# An antibody Fv against a bacterial nuclear transport factor 2 family protein

Let us begin with an arginine. It stood on a helix of our target, a bacterial nuclear transport factor 2 family protein, and offered an antibody both a positive charge and a long stem to lean against. Beside that helix, strands and loops completed the site.

Here was the target: MPPPKDAVAPLSTGGKEAYKVNLDEATRLATRHQDTYNGDFERYGDLYAEDYEGYRPGQGTSSGKAEMLALEQRATSACPDRKTKVLRVLAGEGAWFGIEELWEGTNTGGDEMFGSPGTKVAVYAFTLYEVKDGRFARAIVWTGRPHPGDGIRG

And here was the starting Fv: VH: EVQLVESGGDLVKPGGSLKLSCAASGFNFRLFTMSWVRQTPDKRLEWVATILNYKNLTYYPDTVKGRFTISRDNAKNTLYLQMSSLKSEDTAMYYCTRKDPPWFDGEEEMDYWGQGTSVTVSS VL: NIMMTQSPSSLAVSAGEKVTMNCKSSQSLSGKFFKANKLAWYQQKPGQSPKLLIYWVSKRQSGVPDRFTGSGSGTDFTLTISSVQTEDLAVYYCHQSRIDLRWTFGGGTKLEIK

Backbone model:
Amino acid sequence: MPPPKDAVAPLSTGGKEAYKVNLDEATRLATRHQDTYNGDFERYGDLYAEDYEGYRPGQGTSSGKAEMLALEQRATSACPDRKTKVLRVLAGEGAWFGIEELWEGTNTGGDEMFGSPGTKVAVYAFTLYEVKDGRFARAIVWTGRPHPGDGIRG
Amino acid sequence: EVQLVESGGDLVKPGGSLKLSCAASGFNFRLFTMSWVRQTPDKRLEWVATILNYKNLTYYPDTVKGRFTISRDNAKNTLYLQMSSLKSEDTAMYYCTRKDPPWFDGEEEMDYWGQGTSVTVSS
Amino acid sequence: NIMMTQSPSSLAVSAGEKVTMNCKSSQSLSGKFFKANKLAWYQQKPGQSPKLLIYWVSKRQSGVPDRFTGSGSGTDFTLTISSVQTEDLAVYYCHQSRIDLRWTFGGGTKLEIK
């Protein structure tokens, strides 16, 4: 007798679905993240759930949606030419997917967080996103050190 | 150096209105989230309002929602609090605060406070 | 709303003594999905505005002497002053800033020096 159609791992029968983000959907979500950040920042918050929680393991702290948006606005104001480029997309486990991205900008806003005025800034980052109802509900964010030759902190 | 200077505190009657100002200097005002926190006569601290640097989004506790409006003018480096329908329990010292939205390291806390402006709501 | 209860409400000690004060939240301050606690301590000296002392439970703000130590997790948090100095006379407030933007303060602990 073939397994029941709703049989998945040994624990479940029917009614149960685990939303999964396959590579095609992960790529569409990553592209929407990139394009909204770069070209429609006023709507960037719309990508995130209202109960969003982002964790930064390097700092050992979490931020909610309001805090994340405030941080990204500060970066945008400091580096008005900033862009992010998705370098790699990984389909993850369940509703999770991963992106590697390169964030670049020039500190024409003179924010000390980004070094001396006019300093070029480049940061590699790796982010795992959990998707719920078409929005980013959770994230785990690793930011790399500034990369040499990209104008990072002169 | 970072400076936050509040003004506009006064004695008002219940039901009255008052607008507070906070002049900011020594930092790039438009980069930061700003808040108002009040201290009542019994020395308790209460968060009153927050305005983000992102889209000027605003947040309030239920105790003041609908009666108070936080706003900012980035060109003038000034934070405002418009208060209406004032009640005796709104009597407090009102502090302007700055919150650091850190990219790398930072506290995500109210790292600078003004000296406050006093509001008294009394018949 | 998350209630923050501080104890004791006041205490008096001699200079050089160790002081411990407590802050208890009505709900866990850990994030819903991650174990990051967002608790801060503020110091308010007489006639002054509050000043950030400790953030993220245990991180000292720049310029804060190392005699100030924060600890705890979940619902129970502690500020310790290892050897009290006369300039430490103040009211100390704990403050939670969970991601839901319903920020609240404890009622304060008044520290007096005999």
């Amino acid at each position: 007798m073939p397994p029941p159609k709703d049989a998945v791992a040994p624990l479940s029968t029917g009614g149960k679905e685990a939303y999964k983000v396959n590579l095609d959907e992960a790529t569409r979500l990553a592209t929407r993240h990139q394009d909204t950040y770069n070209g429609d920042f006023e709507r960037y918050g719309d990508l995130y759930a209202e109960d969003y929680e982002g964790y930064r393991p390097g700092q050992g702290t979490s931020s909610g949606k309001a805090e994340m948006l405030a941080l990204e606005q500060r970066a945008t104001s400091a580096c008005p030419d900033r862009k992010t480029k998705v370098l790699r997309v990984l389909a993850g486990e369940g509703a999770w997917f991963g992106i590697e991205e390169l964030w670049e900008g020039t500190n024409t806003g003179g924010d000390e967080m980004f070094g001396s005025p006019g300093t070029k800034v480049a940061v590699y980052a790796f982010t795992l996103y959990e998707v719920k109802d078409g929005r980013f509900a959770r994230a785990i964010v690793w930011t790399g050190r500034p990369h040499p030759g990209d104008g990072i902190r002169g | 150096e970072v400076q936050l200077v509040e003004s506009g505190g006064d004695l008002v009657k219940p039901g009255g209105s008052l607008k507070l100002s906070c002049a900011a200097s020594g930092f790039n005002f438009r980069l930061f989230t700003m808040s108002w926190v009040r201290q009542t006569p019994d020395k308790r601290l209460e968060w009153v309002a927050t305005i983000l640097n992102y889209k000027n989004l605003t947040y309030y506790p239920d105790t003041v929602k609908g009666r108070f409006t936080i706003s900012r003018d980035n060109a003038k480096n000034t934070l405002y609090l418009q208060m209406s329908s004032l009640k005796s329990e709104d009597t407090a010292m009102y502090y302007c605060t700055r919150k650091d939205p850190p990219w790398f390291d930072g506290e995500e806390e109210m790292d600078y406070w003004g000296q406050g402006t006093s509001v008294t709501v009394s018949s | 709303n998350i209630m923050m209860t501080q104890s004791p409400s006041s205490l008096a000690v001699s200079a050089g003594e160790k002081v411990t004060m407590n802050c208890k939240s009505s709900q866990s301050l850990s994030g819903k999905f991650f174990k990051a606690n967002k608790l801060a301590w503020y110091q308010q000296k007489p006639g002054q505005s509050p000043k950030l002392l400790i953030y993220w439970v245990s991180k000292r703000q720049s310029g804060v002497p190392d005699r100030f130590t924060g600890s705890g997790s979940g619902t129970d948090f502690t500020l310790t002053i290892s050897s009290v100095q006369t300039e430490d006379l103040a009211v100390y407030y704990c403050h939670q800033s969970r991601i839901d933007l319903r920020w609240t303060f404890g009622g304060g602990t008044k520290l007096e020096i005999k």

Every structure and every change in binding came from prediction, and none from measurement. Residues were numbered sequentially along each chain, with the antibody's labelled VH or VL. Each variant was compared with its parent, the best design up to that point.

## VL and the target's strands

We started with VL asparagine 37 to glutamine, in CDR-L1. In this variant, predicted recognition of the target was intact. Neither amide touched the target steadily, although nearby VL Phe33 traded its hold on target Glu53 for packing against target Trp96. The parent stayed.

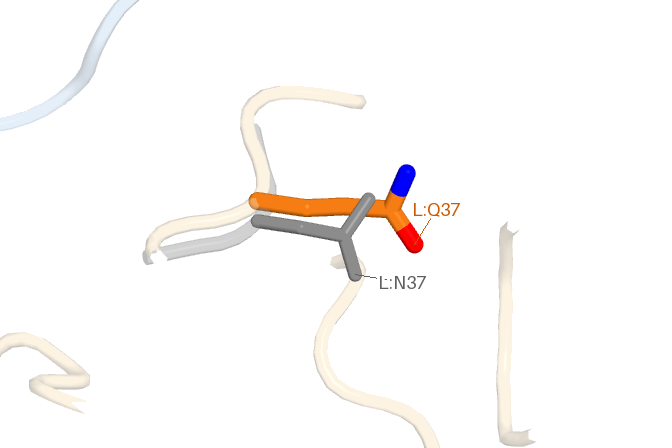
VL asparagine 37 to glutamine, with the old side chain gray and the new one orange; target residues, blue in close-ups, were too distant to draw. Here and below, any dashes link polar atoms that lie close in one sampled model; the text follows the consensus of the predictions, so the two can differ.

Swapping VL tryptophan 56 to phenylalanine, in CDR-L2, was expected to leave an equally good binder. The smaller ring kept target Thr61 but no longer reached Gln59, and VL Lys38 lost a hydrogen bond to the backbone of target Ser62. A single ring apparently sufficed here, but the swap was not carried forward.

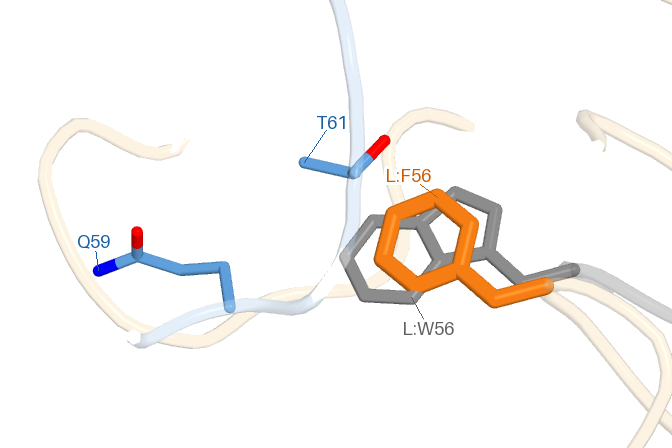
VL tryptophan 56 to phenylalanine, beside target Gln59 and Thr61.

## VH along the arginine's helix

Then came VH asparagine 53 to aspartate, in CDR-H2. Next to the parent, this variant was predicted to bind worse. Asparagine had rested against target Ala70 and Gln73 and hydrogen-bonded to the Ala70 backbone. Aspartate kept the packing but bonded instead to the backbone of our arginine, target Arg74. An amide can donate a hydrogen bond to a carbonyl and a carboxylate cannot, which probably mattered.

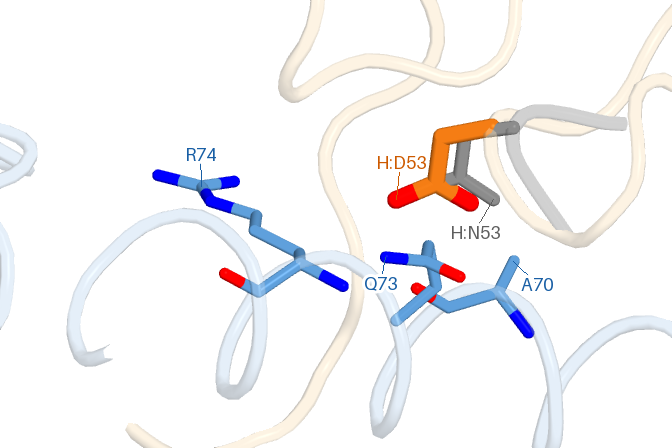
VH asparagine 53 to aspartate, with target Ala70, Gln73 and Arg74.

With VH asparagine 53 to glycine, the modelled interaction was strongly disfavoured. The hydrogen bond and packing at target Ala70 went, leaving only a brush with Gln73, and VH Phe32 came off target Arg74. Losing the packing too may explain why glycine fared worse than aspartate.

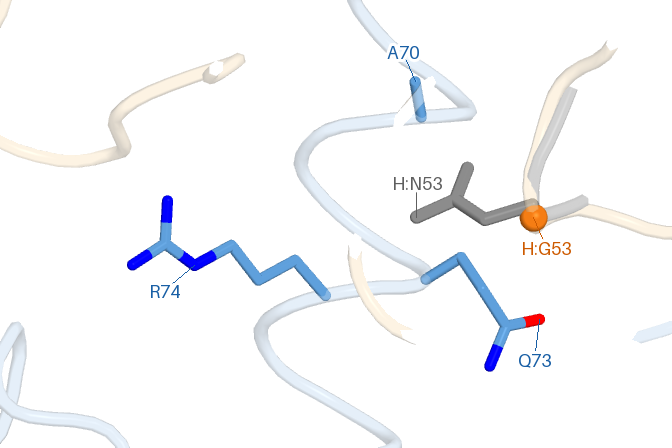
VH asparagine 53 to glycine, facing target Ala70, Gln73 and Arg74.

In the variant with VH proline 101 to glutamine, in CDR-H3, predicted recognition was better. Proline had lain against target Ala70, Leu71 and Arg74, whereas glutamine kept only Leu71. Those contacts did not explain the gain; perhaps removing the rigid ring let the loop settle. This became the parent.

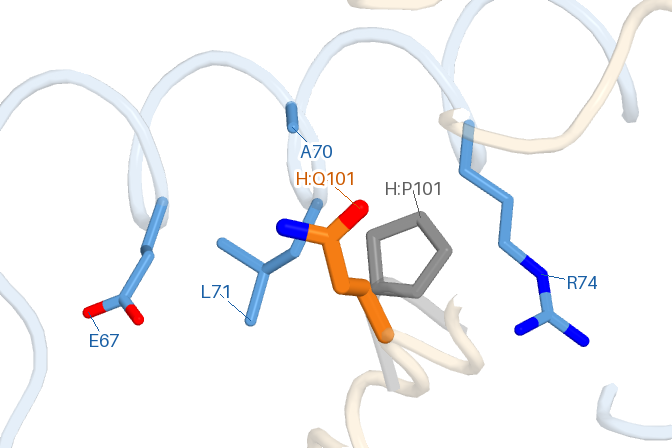
VH proline 101 to glutamine, among target Glu67, Ala70, Leu71 and Arg74.

Swapping VH asparagine 53 to tryptophan was predicted to leave a far weaker binder. The variant could not be placed reliably on the target, so its contacts were unknown. Plausibly, an indole was too bulky for the spot against target Ala70 and Gln73.

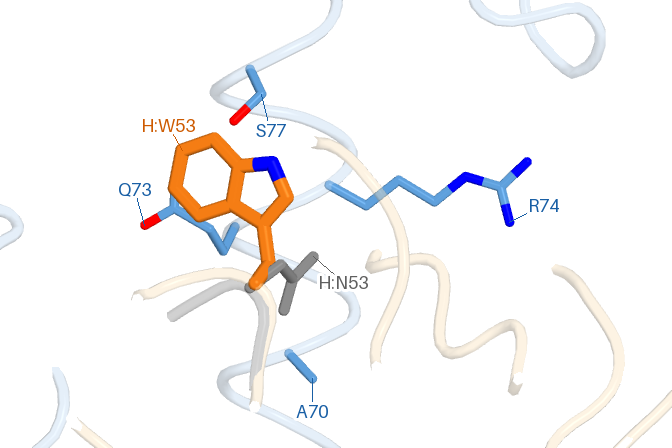
VH asparagine 53 to tryptophan, laid onto the parent's pose near target Ala70, Gln73, Arg74 and Ser77.

One position along, we had VH tyrosine 54 to alanine. Compared with the parent, its computed binding was far worse. The tyrosine had spanned target Phe41, Leu69 and Gln73 and hydrogen-bonded to the backbone of target Glu42. Alanine reached only Gln73, and VH Lys55 lost its own bond to Glu42. A methyl group presumably could not cover that largely hydrophobic patch.

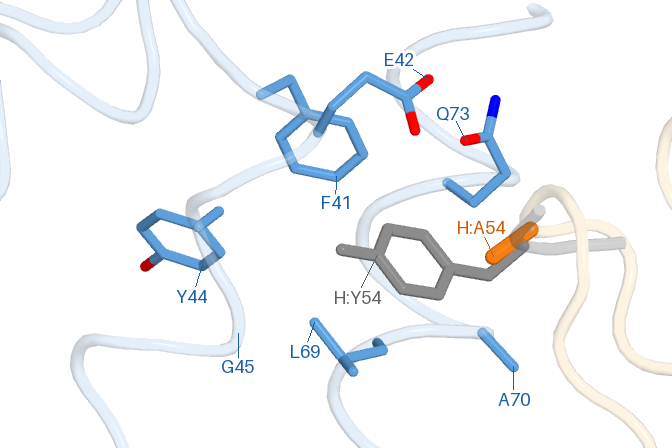
VH tyrosine 54 to alanine, with target Phe41, Glu42, Leu69 and Gln73.

With VH asparagine 53 to glutamate, the interaction was predicted to be disfavoured. Glutamate still lay against target Ala70 and Gln73, but the backbone hydrogen bond was gone. As with aspartate, packing seemed unable to make up for the missing donor.

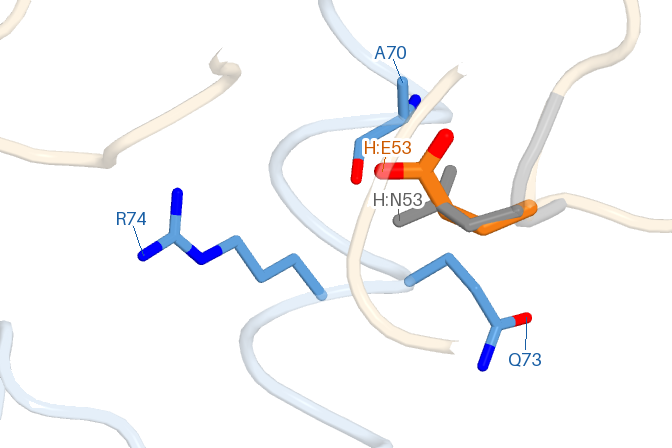
VH asparagine 53 to glutamate, beside target Ala70, Gln73 and Arg74.

## CDR-H3 and its neighbouring loops

In the variant with VH glutamate 107 to glycine, modelled recognition was better. Neither residue made steady contact with the target. Elsewhere, VL Phe33 regained its packing on target Glu53, while VH Tyr54 lost its bond to target Glu42 and VH Phe104 left target Val123. The contacts offered no clear reason, though a more flexible, less acidic CDR-H3 may have helped. This became the parent.

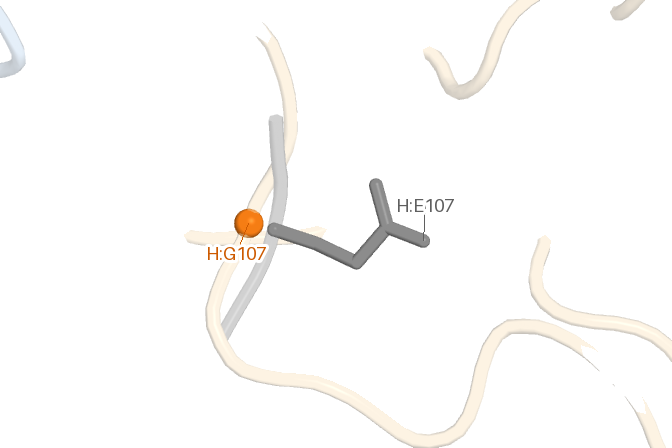
VH glutamate 107 to glycine, with no target residue near enough to draw.

Swapping VH phenylalanine 104 to serine together with VL leucine 101 to lysine was expected to leave a much weaker binder. The phenylalanine had nestled against target Phe114, Thr143, Arg145 and Pro146; serine merely grazed target Gln59. In CDR-L3, leucine had skimmed target Ala66 and Glu67, and lysine found no lasting partner. Lost aromatic packing was a plausible cause, but neither swap was tested alone.

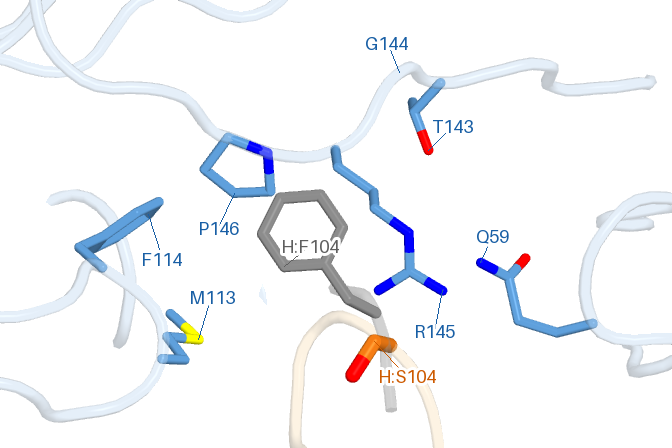
VH phenylalanine 104 to serine, with target Gln59, Phe114, Thr143, Arg145 and Pro146.

VH asparagine 53 to glycine then returned. Next to the newer parent, it was again predicted to bind far worse. The hold on target Ala70 disappeared, and Gln73 was scarcely touched. VH Tyr54 gained hydrogen bonds to the backbone of target Phe41 and Glu42, apparently without compensating.

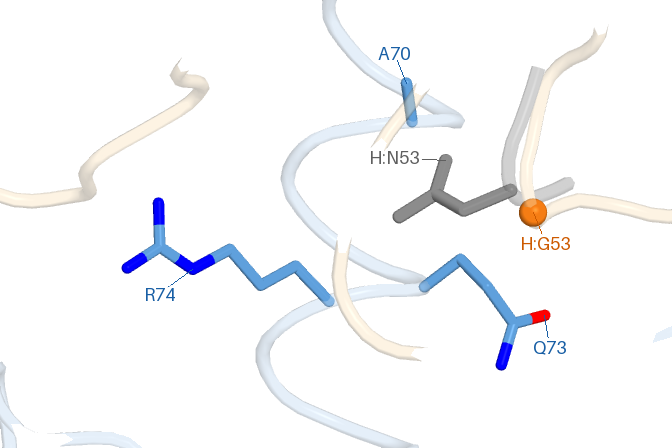
VH asparagine 53 to glycine in the newer parent, near target Ala70, Gln73 and Arg74.

With VH aspartate 100 to threonine and VL isoleucine 99 to threonine, the computed interaction was disfavoured. The neutral VH threonine gave up aspartate's salt bridge to target Arg74. The smaller VL side chain kept target Ser63 and Gly64 but lost Glu53. Either loss could have contributed.

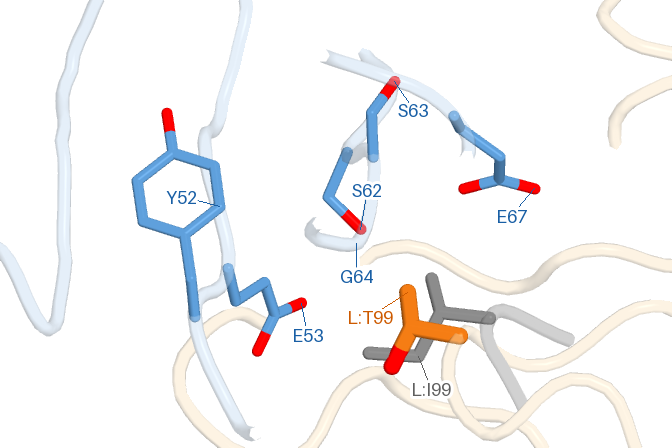
VL isoleucine 99 to threonine, beside target Glu53, Ser63 and Gly64.

In the variant with VH aspartate 100 to tryptophan, predicted recognition was far poorer. The indole leaned on target Arg74 and Glu112, but the salt bridge was gone, as were those from VH Asp105 to target Arg145 and from VH Glu108 to target Arg56. The arginine seemed to need a countercharge, and the added bulk may have disturbed the loop.

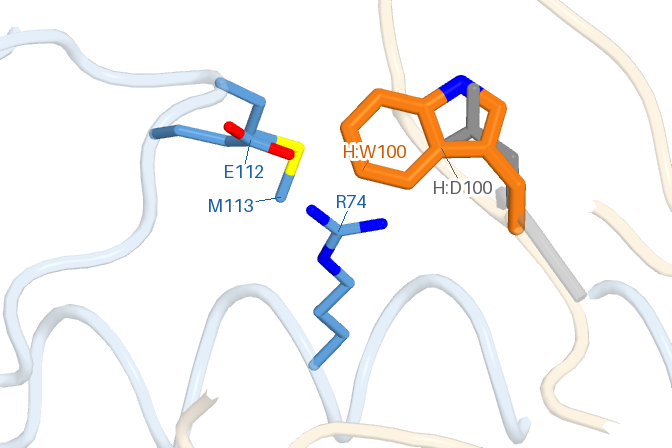
VH aspartate 100 to tryptophan, with target Arg74, Glu112 and Met113.

Swapping VH methionine 110 to lysine along with VL aspartate 100 to asparagine was predicted to leave a stronger binder. Neither old residue had engaged the target steadily. Now the lysine formed a salt bridge with target Glu112, and the asparagine just reached target Glu67. Elsewhere, VH Trp103 gained hydrogen bonds to target Arg56 and Glu72. Both swaps plausibly suited their acidic surroundings, so neither could take sole credit. The pair entered the parent.

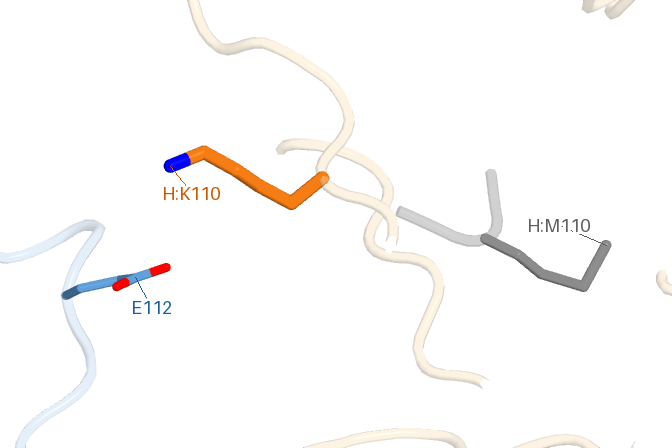
VH methionine 110 to lysine beside target Glu112, with the old binder laid onto the new pose.

## Around Ala70 and Leu71 of the target

Next was VH asparagine 53 to phenylalanine. Against the parent, its modelled binding was far worse. The ring touched target Gln73 but neither packed against nor bonded to Ala70, and VH Asp100 lost its salt bridge to target Arg74. As with tryptophan, a large aromatic seemed a poor substitute for a compact amide.

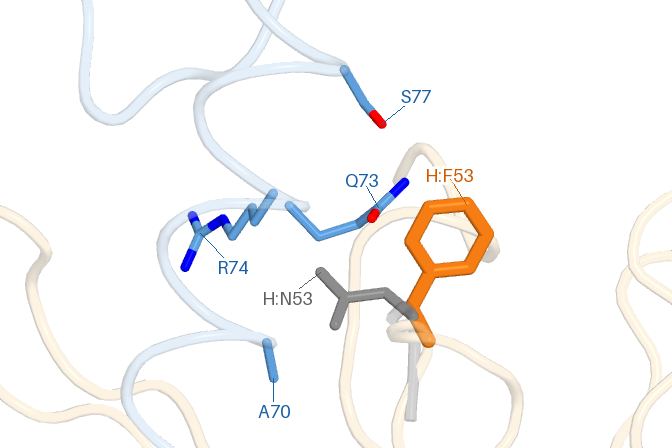
VH asparagine 53 to phenylalanine, with target Ala70, Gln73, Arg74 and Ser77.

With VH glutamine 101 to isoleucine and VL lysine 32 to arginine, the predicted interaction was essentially unaffected. Isoleucine kept target Leu71 and exchanged the hydrogen bond that glutamine by then made to target Ser63 for packing on target Glu67. The VL arginine only brushed target Glu53, to which the lysine's backbone had bonded. The effects may have been small or may have cancelled, and the parent stayed.

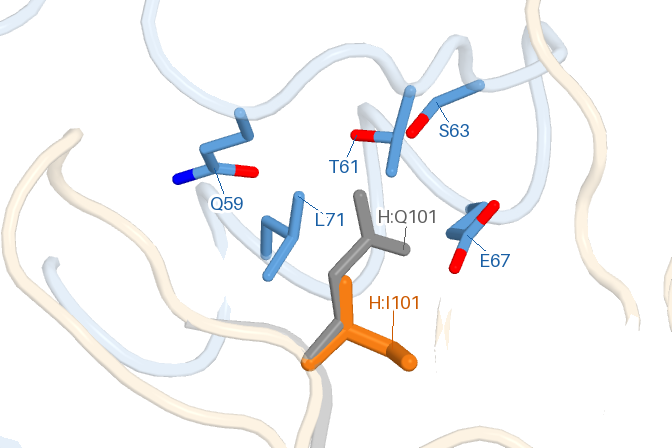
VH glutamine 101 to isoleucine, near target Ser63, Glu67 and Leu71.

## The whole interface

The best design carried VH proline 101 to glutamine, VH glutamate 107 to glycine, VH methionine 110 to lysine and VL aspartate 100 to asparagine. It was predicted to bind far better than the starting Fv.

Here was its sequence: VH: EVQLVESGGDLVKPGGSLKLSCAASGFNFRLFTMSWVRQTPDKRLEWVATILNYKNLTYYPDTVKGRFTISRDNAKNTLYLQMSSLKSEDTAMYYCTRKDQPWFDGGEEKDYWGQGTSVTVSS VL: NIMMTQSPSSLAVSAGEKVTMNCKSSQSLSGKFFKANKLAWYQQKPGQSPKLLIYWVSKRQSGVPDRFTGSGSGTDFTLTISSVQTEDLAVYYCHQSRINLRWTFGGGTKLEIK

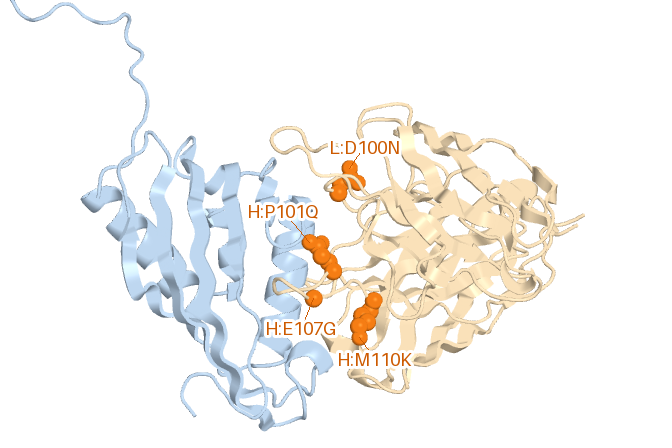
The final complex, with the target pale blue, the binder pale orange and the side chains that differed from the start as orange spheres.

So what did this target want? Along its helix, the predictions favoured a small amide at VH 53 for the backbone of target Ala70, an aromatic at VH 54 over target Phe41 and Leu69, and an acid at VH 100 facing target Arg74. VH Trp103, never swapped, sat among target Leu71, Met113 and Phe114, while VL Phe33 and Phe34, also untested, covered the strands. Glutamine at VH 101 and glycine at VH 107 were favoured too, possibly for loop freedom.

With less certainty, because the swaps came in pairs, the predictions favoured an aromatic at VH 104, a positive charge at VH 110 opposite target Glu112, and a neutral amide at VL 100. Conservative swaps at VL 37 and 56 were tolerated. What the predictions argued against was glycine, an acid or a bulky ring at VH 53, trimming the ring from VH 54, and taking away the arginine's acidic partner.